The binder covered a patch of an OmpA-like domain-containing protein from Cyanophyceae where helices lie against beta strands, a surface of hydrophobic side chains bordered by acidic ones. The binder was a nanobody of 118 residues, numbered here sequentially along the chain, as is the target. All structures and binding outcomes described below were computed, and none was measured.

Target sequence: MAKKIEENFNKYDIDTVVVVGQTDGQSVGNRVSNLDKTLEKSATGNLPISKLTPGSNADLGLIRALAVVKELQRIFADNNPVETLDAQKSFRAYSAGQLTLPNGTFAEPNPKPDAQRRRIEIRFTKTRKTITAE

Starting nanobody sequence: EVQLVESGGGLVQAGGSLRLSCAASGSTFIRLLRRWYRQAPGKQRELVASIVGGSRTNYVDSVKGRFTISRDNAENTLYLQMNSLKPEDTAVYYCWDLDVTDPPKTYWGQGTQVTVSS

In silico complex, binder last:
């Protein structure tokens, strides 16, 4: 399976790792998100992930994905400035929040804790073109 | 169990060429990022070349235009073609793999000696 995907790297221009953070349906409570003030500082700077406060499961999923991306970027960069720039291009952090079950279907509302839903999904994909609408 | 085994090192005169190979076995993960490092006597291990996916490559300045990293994914093999070799290229060369997991895992080969005589 992994060998088959690697055989197609050139055919499909696969060069990017997408990390998707997933949660269960348990509420994050009455916490107030600070991500509007902190997310970029953590993603591109030295602000530790521990300083990010989620206000929703969407926020929590993103924080979880960003933590993985930052560690991958650190390993990729290997304290090399040229590799640091390339590391920023190689990884994406997204959140699915509580939207999906492990089988990929949409979840019904369910506030019970579920460790199988609290997961990171790793996807290998190509760099995409962005079309800007005005 | 993941194992990386380098081969193709040896003694060569300056201006010569060598092709290093790194065979990977026991792997069940996707190797998006693969690298060659080298360590000269008395020096720190340094990055030589990286490949992301099938074709996105980076090189340290001292080897640009002389070395080419490539991979044969059907055979789980990473290559380093080294041309126009210089005595300062003398080192033990290591291949390196990243397993993109949480937490991430890295793997090193045991190394192959390259010696370039003047």
């Amino acid at each position: 399976m992994a060998k088959k995907i690697e055989e197609n790297f050139n055919k499909y221009d696969i060069d990017t790792v997408v990390v998707v953070g997933q949660t269960d349906g348990q509420s994050v409570g009455n916490r107030v998100s600070n991500l509007d003030k902190t997310l970029e500082k953590s993603a591109t700077g030295n602000l530790p992930i521990s300083k990010l406060t989620p206000g929703s499961n969407a926020d929590l999923g993103l924080i979880r994905a960003l933590a993985v991306v930052k560690e991958l970027q650190r390993i990729f960069a290997d304290n090399n400035p040229v590799e640091t720039l390339d590391a920023q291009k190689s990884f994406r952090a997204y959140s699915a929040g509580q939207l999906t079950l492990p089988n990929g279907t949409f979840a019904e509302p369910n506030p019970k804790p579920d460790a199988q839903r609290r997961r990171i999904e790793i996807r290998f994909t190509k760099t995409r073109k962005t079309i800007t609408a005005e | 169990e993941v194992q990386l085994v380098e081969s193709g090192g040896g003694l060569v005169q300056a201006g010569g060429s060598l092709r290093l190979s790194c065979a990977a076995s026991g792997s069940t993960f996707i190797r998006l990022l693969r690298r060659w490092y080298r360590q000269a006597p008395g020096k720190q291990r340094e990055l030589v070349a990286s490949i992301v996916g099938g074709s996105r490559t980076n090189y340290v300045d001292s080897v640009k235009g002389r070395f080419t990293i490539s991979r044969d994914n059907a055979e789980n093999t990473l290559y380093l073609q080294m041309n126009s070799l210089k005595p300062e290229d003398t080192a033990v060369y290591y291949c390196w793999d990243l397993d993109v997991t949480d937490p991430p895992k890295t793997y090193w080969g045991q190394g192959t000696q390259v010696t370039v005589s003047s």

The starting nanobody served as the first working design. Each new design added mutations to the working design and replaced it only if predicted to bind better.

Predicted affinity for the design carrying R31->K in CDR1 and V52->L in CDR2 stayed about the same. R31 had formed a salt bridge and a backbone hydrogen bond with target E6, whereas lysine only grazed target F9. Leucine kept the valine's contact with target F76 and exchanged target D15 for I14 and L85. The pose shifted, gains and losses apparently cancelled, and neither mutation was kept.

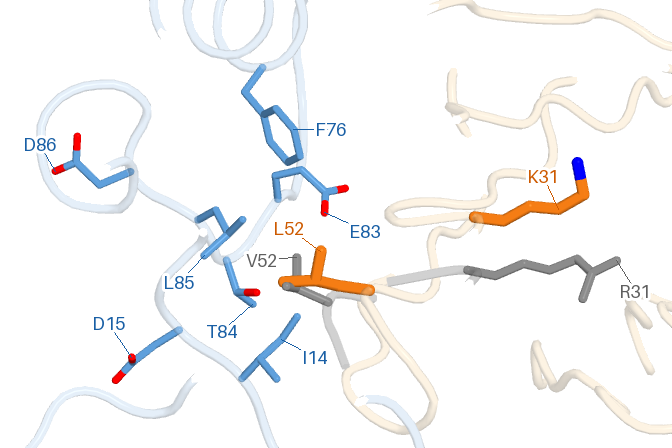
V52->L and R31->K near target I14, D15, F76 and L85, with old side chains in gray, new ones in orange and target residues in blue. Each close-up shows one of several predicted models, with close polar atoms joined by dashes; the text follows the consensus of the predictions, so the two can differ.

After G53->D in CDR2, the binder showed a large loss in predicted affinity. The glycine had lightly brushed target F9 and I14, and with aspartate no reliable pose emerged. A charged side chain probably fitted poorly beside these hydrophobic residues and the nearby target acids.

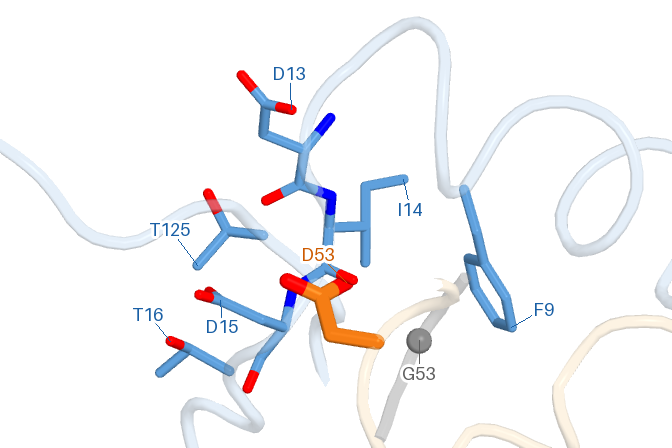
G53->D laid onto the earlier pose, beside target F9, D13, I14 and D15.

W96->L in CDR3 yielded a binder predicted to grip the target far less firmly. Tryptophan had rested against target I75, and the leucine design could not be placed with confidence. Leucine is also hydrophobic, so the size or shape of the ring may have been what mattered.

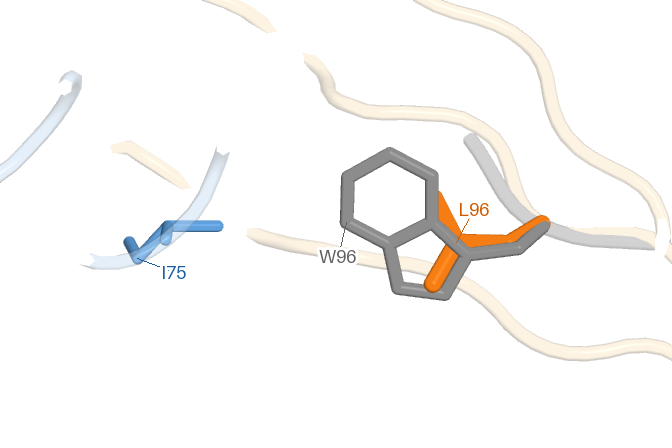
W96->L laid onto the earlier pose, beside target I75.

With R56->N in CDR2, predicted affinity fell steeply. Arginine had made salt bridges to target D15 and D86 and a hydrogen bond to target S90. Asparagine is too short to span these partners and has no charge, which may explain why the placement became uncertain.

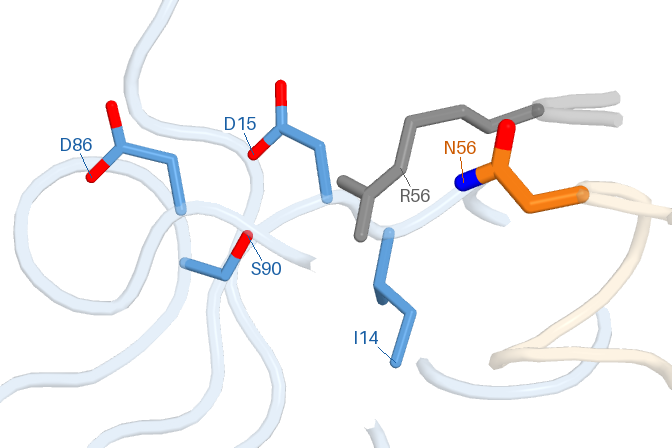
R56->N with target I14, D15, D86 and S90.

The next design combined S55->E with R56->N in CDR2, and its computed affinity was far below that of the working design. S55 had only skimmed target N10. The pair added a negative charge and removed a positive one near target acids, and no convincing pose was found. Since R56->N alone had done as badly, the glutamate's own effect remained unknown.

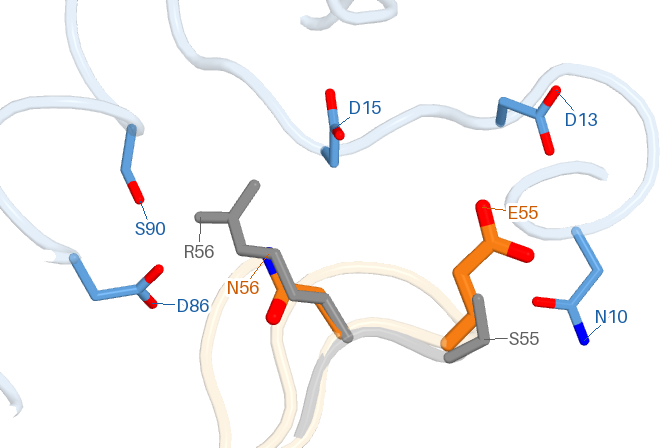
S55->E and R56->N laid onto the earlier pose, near target N10, D15, D86 and S90.

Predicted affinity for the R56->S design went down sharply, again without a dependable pose. Serine, like asparagine, can form hydrogen bonds but cannot replace the salt bridges to target D15 and D86. Both results suggested that this position needed length and positive charge.

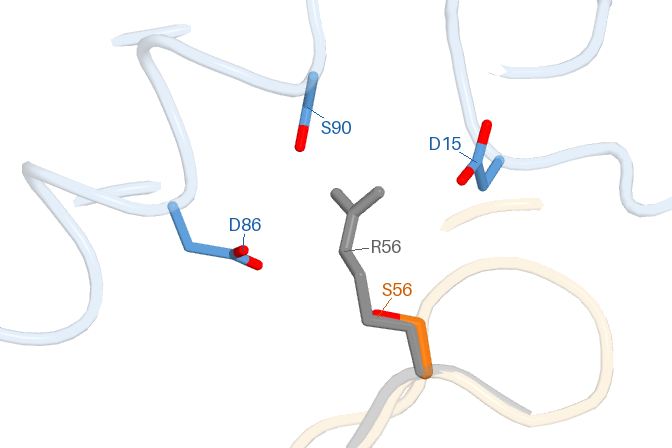
R56->S laid onto the earlier pose, with target D15, D86 and S90.

After P104->A in CDR3, the binder suffered a large loss in expected affinity, and its position on the target was unresolved. Proline had lain against target E71, L72 and I75 on one helix. Alanine offers less surface and frees the backbone, so both packing and loop shape may have suffered.

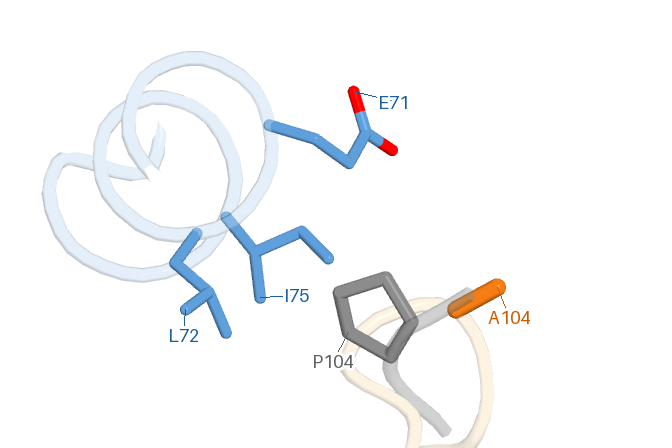
P104->A laid onto the earlier pose, against target E71, L72 and I75.

I30->V with L33->R, both in CDR1, gave a binder predicted to hold the target much less firmly, with no trustworthy pose. I30 had nestled among target A2, I5, F9 and F124, and L33 had touched target F76. Valine shortened one hydrophobic side chain and arginine put a charge in place of the other. Either could have been responsible.

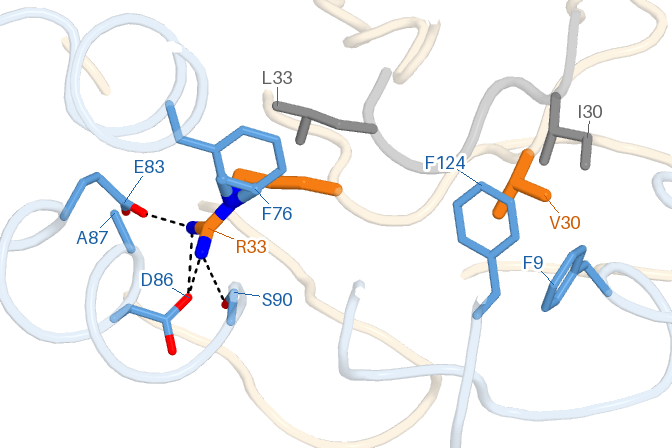
I30->V and L33->R near target F9, F76, E83 and F124.

With L32->F in CDR1, predicted affinity rose. Leucine had contacted target F9, I14, D15, T16 and F124. Phenylalanine gave up I14 but reached target V17 and F91, perhaps filling this site more fully in this design. Binder G54 also gained a backbone hydrogen bond to target I14, although binder S50 lost its bond to target E83. This became the working design.

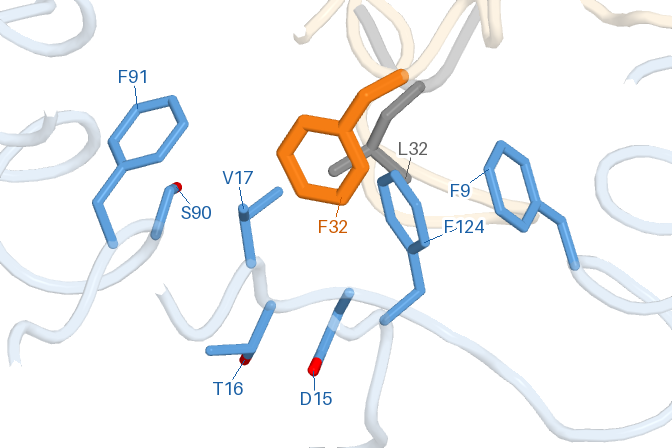
L32->F among target F9, D15, T16, V17, F91 and F124.

The following design carried F32->Y and R35->G in CDR1, and its modelled affinity decreased greatly. R35 had formed a salt bridge with target E83 and a hydrogen bond to the backbone of target F76, while glycine made no lasting contact. The binder adopted a different pose, with the tyrosine against target R119 and I120. The lost arginine, the added hydroxyl or both could have disfavored the original arrangement.

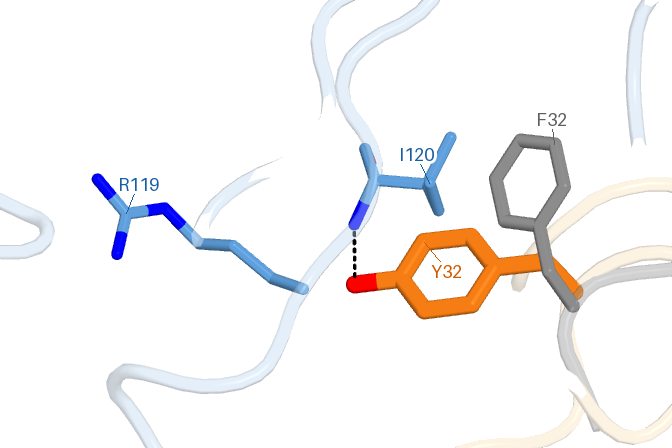
F32->Y beside target R119 and I120, with the old binder laid onto the new pose.

Predicted affinity for the design with R31->H and F32->A went down. Histidine held no stable contact in place of the arginine's salt bridge to target E6. Alanine, in an altered pose, merely brushed target V68 and I120. CDR1 had lost a charged contact and a hydrophobic one together, so their contributions could not be separated.

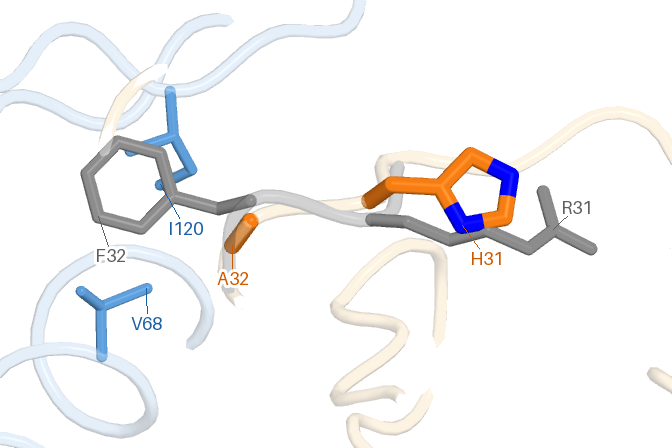
F32->A and R31->H, with target V68 and I120 drawn and the old binder laid onto the new pose.

After R35->K in CDR1 and Y59->W in CDR2, the binder showed a gain in predicted affinity. Lysine preserved the arginine's bonds to target E83 and the F76 backbone. Tryptophan lightly touched target V82, where tyrosine had made no steady contact, and binder S50 regained its hydrogen bond to target E83. These small differences did not single out either mutation, and both were carried into the working design.

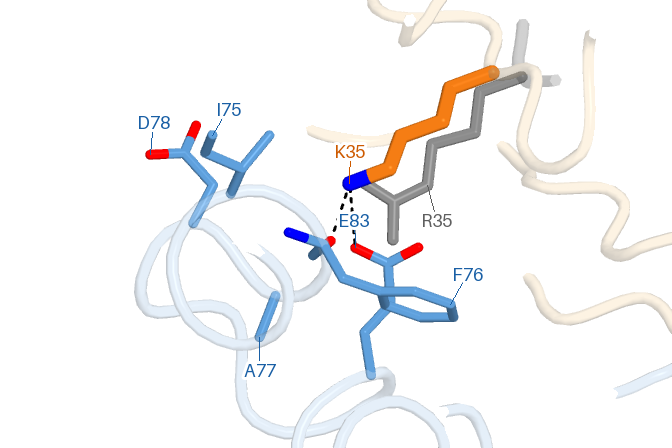
R35->K near target F76, D78 and E83.

V52->F with G53->L in CDR2 yielded a binder with a far weaker predicted grip and no well-defined pose. Valine had sat against target F76, and glycine close to target F9 and I14. The added bulk probably crowded the interface. Both side chains tried at position 53 had now accompanied large losses, suggesting little room there.

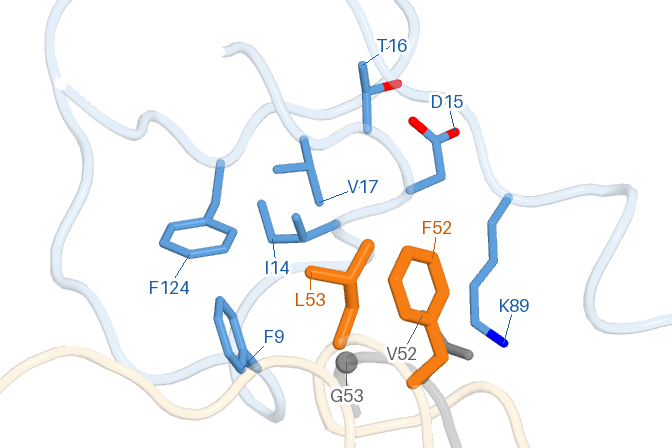
V52->F and G53->L near target F9, I14, D15 and T16.

With F32->L, which restored the original residue, predicted affinity fell a long way. In the working design, phenylalanine had contacted target D15, T16, V17, S90 and F124. Leucine touched F9 and I14 but lost the last three of these. Binder R31 and R56 also lost hydrogen bonds involving the backbone, to target E6 and D15 respectively, so the disturbance seemed to spread beyond the mutated site.

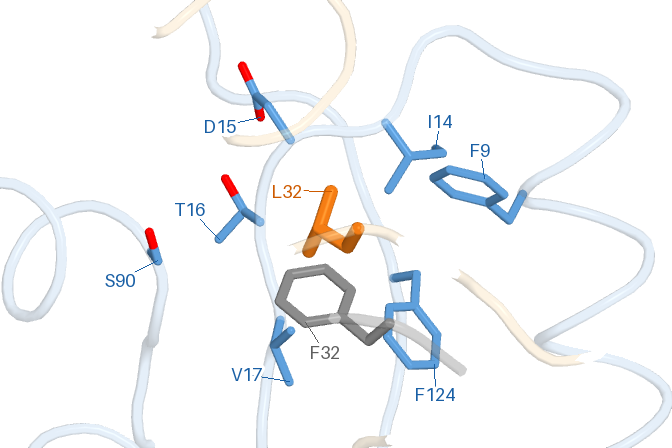
F32->L among target F9, I14, D15, T16, V17 and F124.

The next design paired L33->N in CDR1 with G53->D in CDR2, and expected affinity decreased markedly. No credible pose remained. Asparagine replaced a hydrophobic partner of target F76 with a polar one, but G53->D, beside target F9 and I14, had already caused a large loss alone and could account for this one.

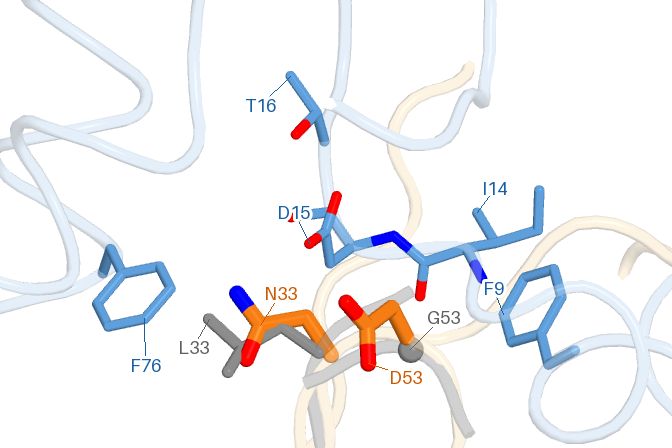
G53->D and L33->N laid onto the earlier pose, near target F9, I14, D15 and F76.

Predicted affinity for the design combining F32->L with D102->Q in CDR3 went up. Aspartate had touched target V68 and I120, and glutamine kept only V68. Leucine again traded target V17 and S90 for F9 and I14, but this time retained F124, while binder L33 reached target F91. Because F32->L alone had been so costly, the improvement over that design belonged to D102->Q. Removing a negative charge near the helix bearing target E71 may have helped, though the contacts did not establish this. The pair entered the working design.

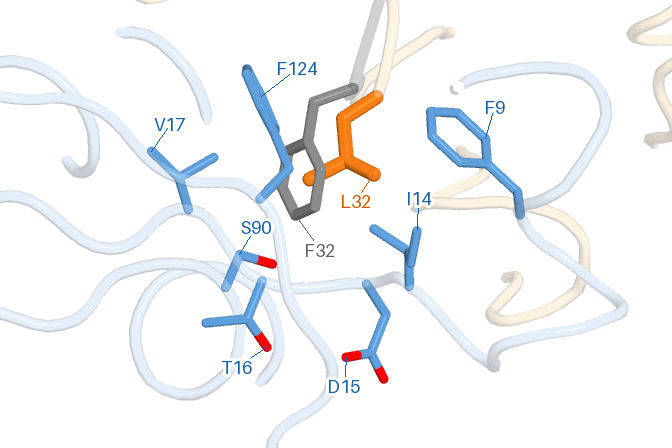
F32->L with target F9, I14, D15, T16 and F124.

After I30->F in CDR1 and Q102->N in CDR3, the binder showed a large loss in computed affinity. The pose shifted: phenylalanine lay on target R118, away from the isoleucine's partners A2, I5, F9 and F124, and asparagine left target V68 for target V28 and R31. The binder's own R31 lost its bonds to target E6. The ring may have been too large or the amide too short, and neither mutation was kept.

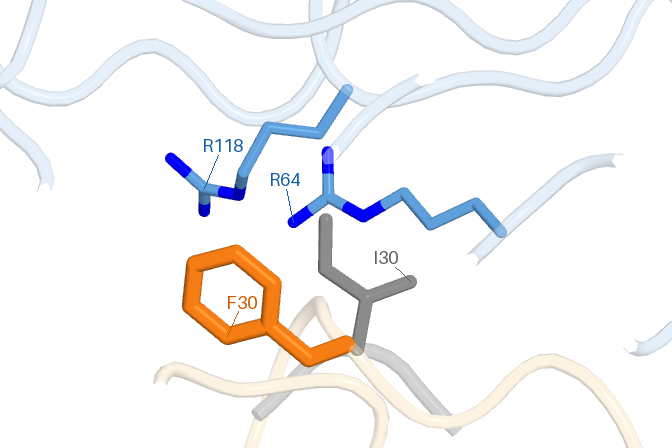
I30->F with target R64 and R118, the old binder laid onto the new pose.

The best design overall therefore carried R35->K, Y59->W and D102->Q, with leucine back at position 32. It had a confidently modelled interface and was predicted to bind far better than the starting nanobody.

Final nanobody sequence: EVQLVESGGGLVQAGGSLRLSCAASGSTFIRLLRKWYRQAPGKQRELVASIVGGSRTNWVDSVKGRFTISRDNAENTLYLQMNSLKPEDTAVYYCWDLDVTQPPKTYWGQGTQVTVSS

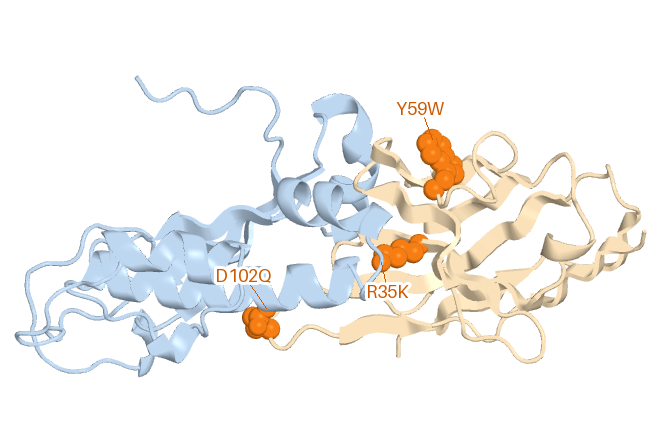
The whole final complex, with the target in pale blue, the binder in pale orange and the side chains that differ from the start as orange spheres.

For this target, the predictions favored a hydrophobic center with positive charges facing the acidic border. In the center, binder I30 and position 32 covered target F9 and F124, binder L33, V52 and W96 met target F76, and binder P104 lay on target L72 and I75. Position 32 took phenylalanine or leucine depending on the rest of the design, with leucine faring best alongside the neutral Q102. At the border, the favored pairings were binder R56 with target D15 and D86, and lysine or arginine at position 35 with target E83. Binder R31 paired with target E6, although a design with lysine there was tolerated.

The predictions argued against short neutral residues at position 56, smaller side chains at 96 and 104, and acid or bulk in place of G53. They also gave reason for caution about resizing I30 or making L33 polar, although those mutations were only tried in pairs.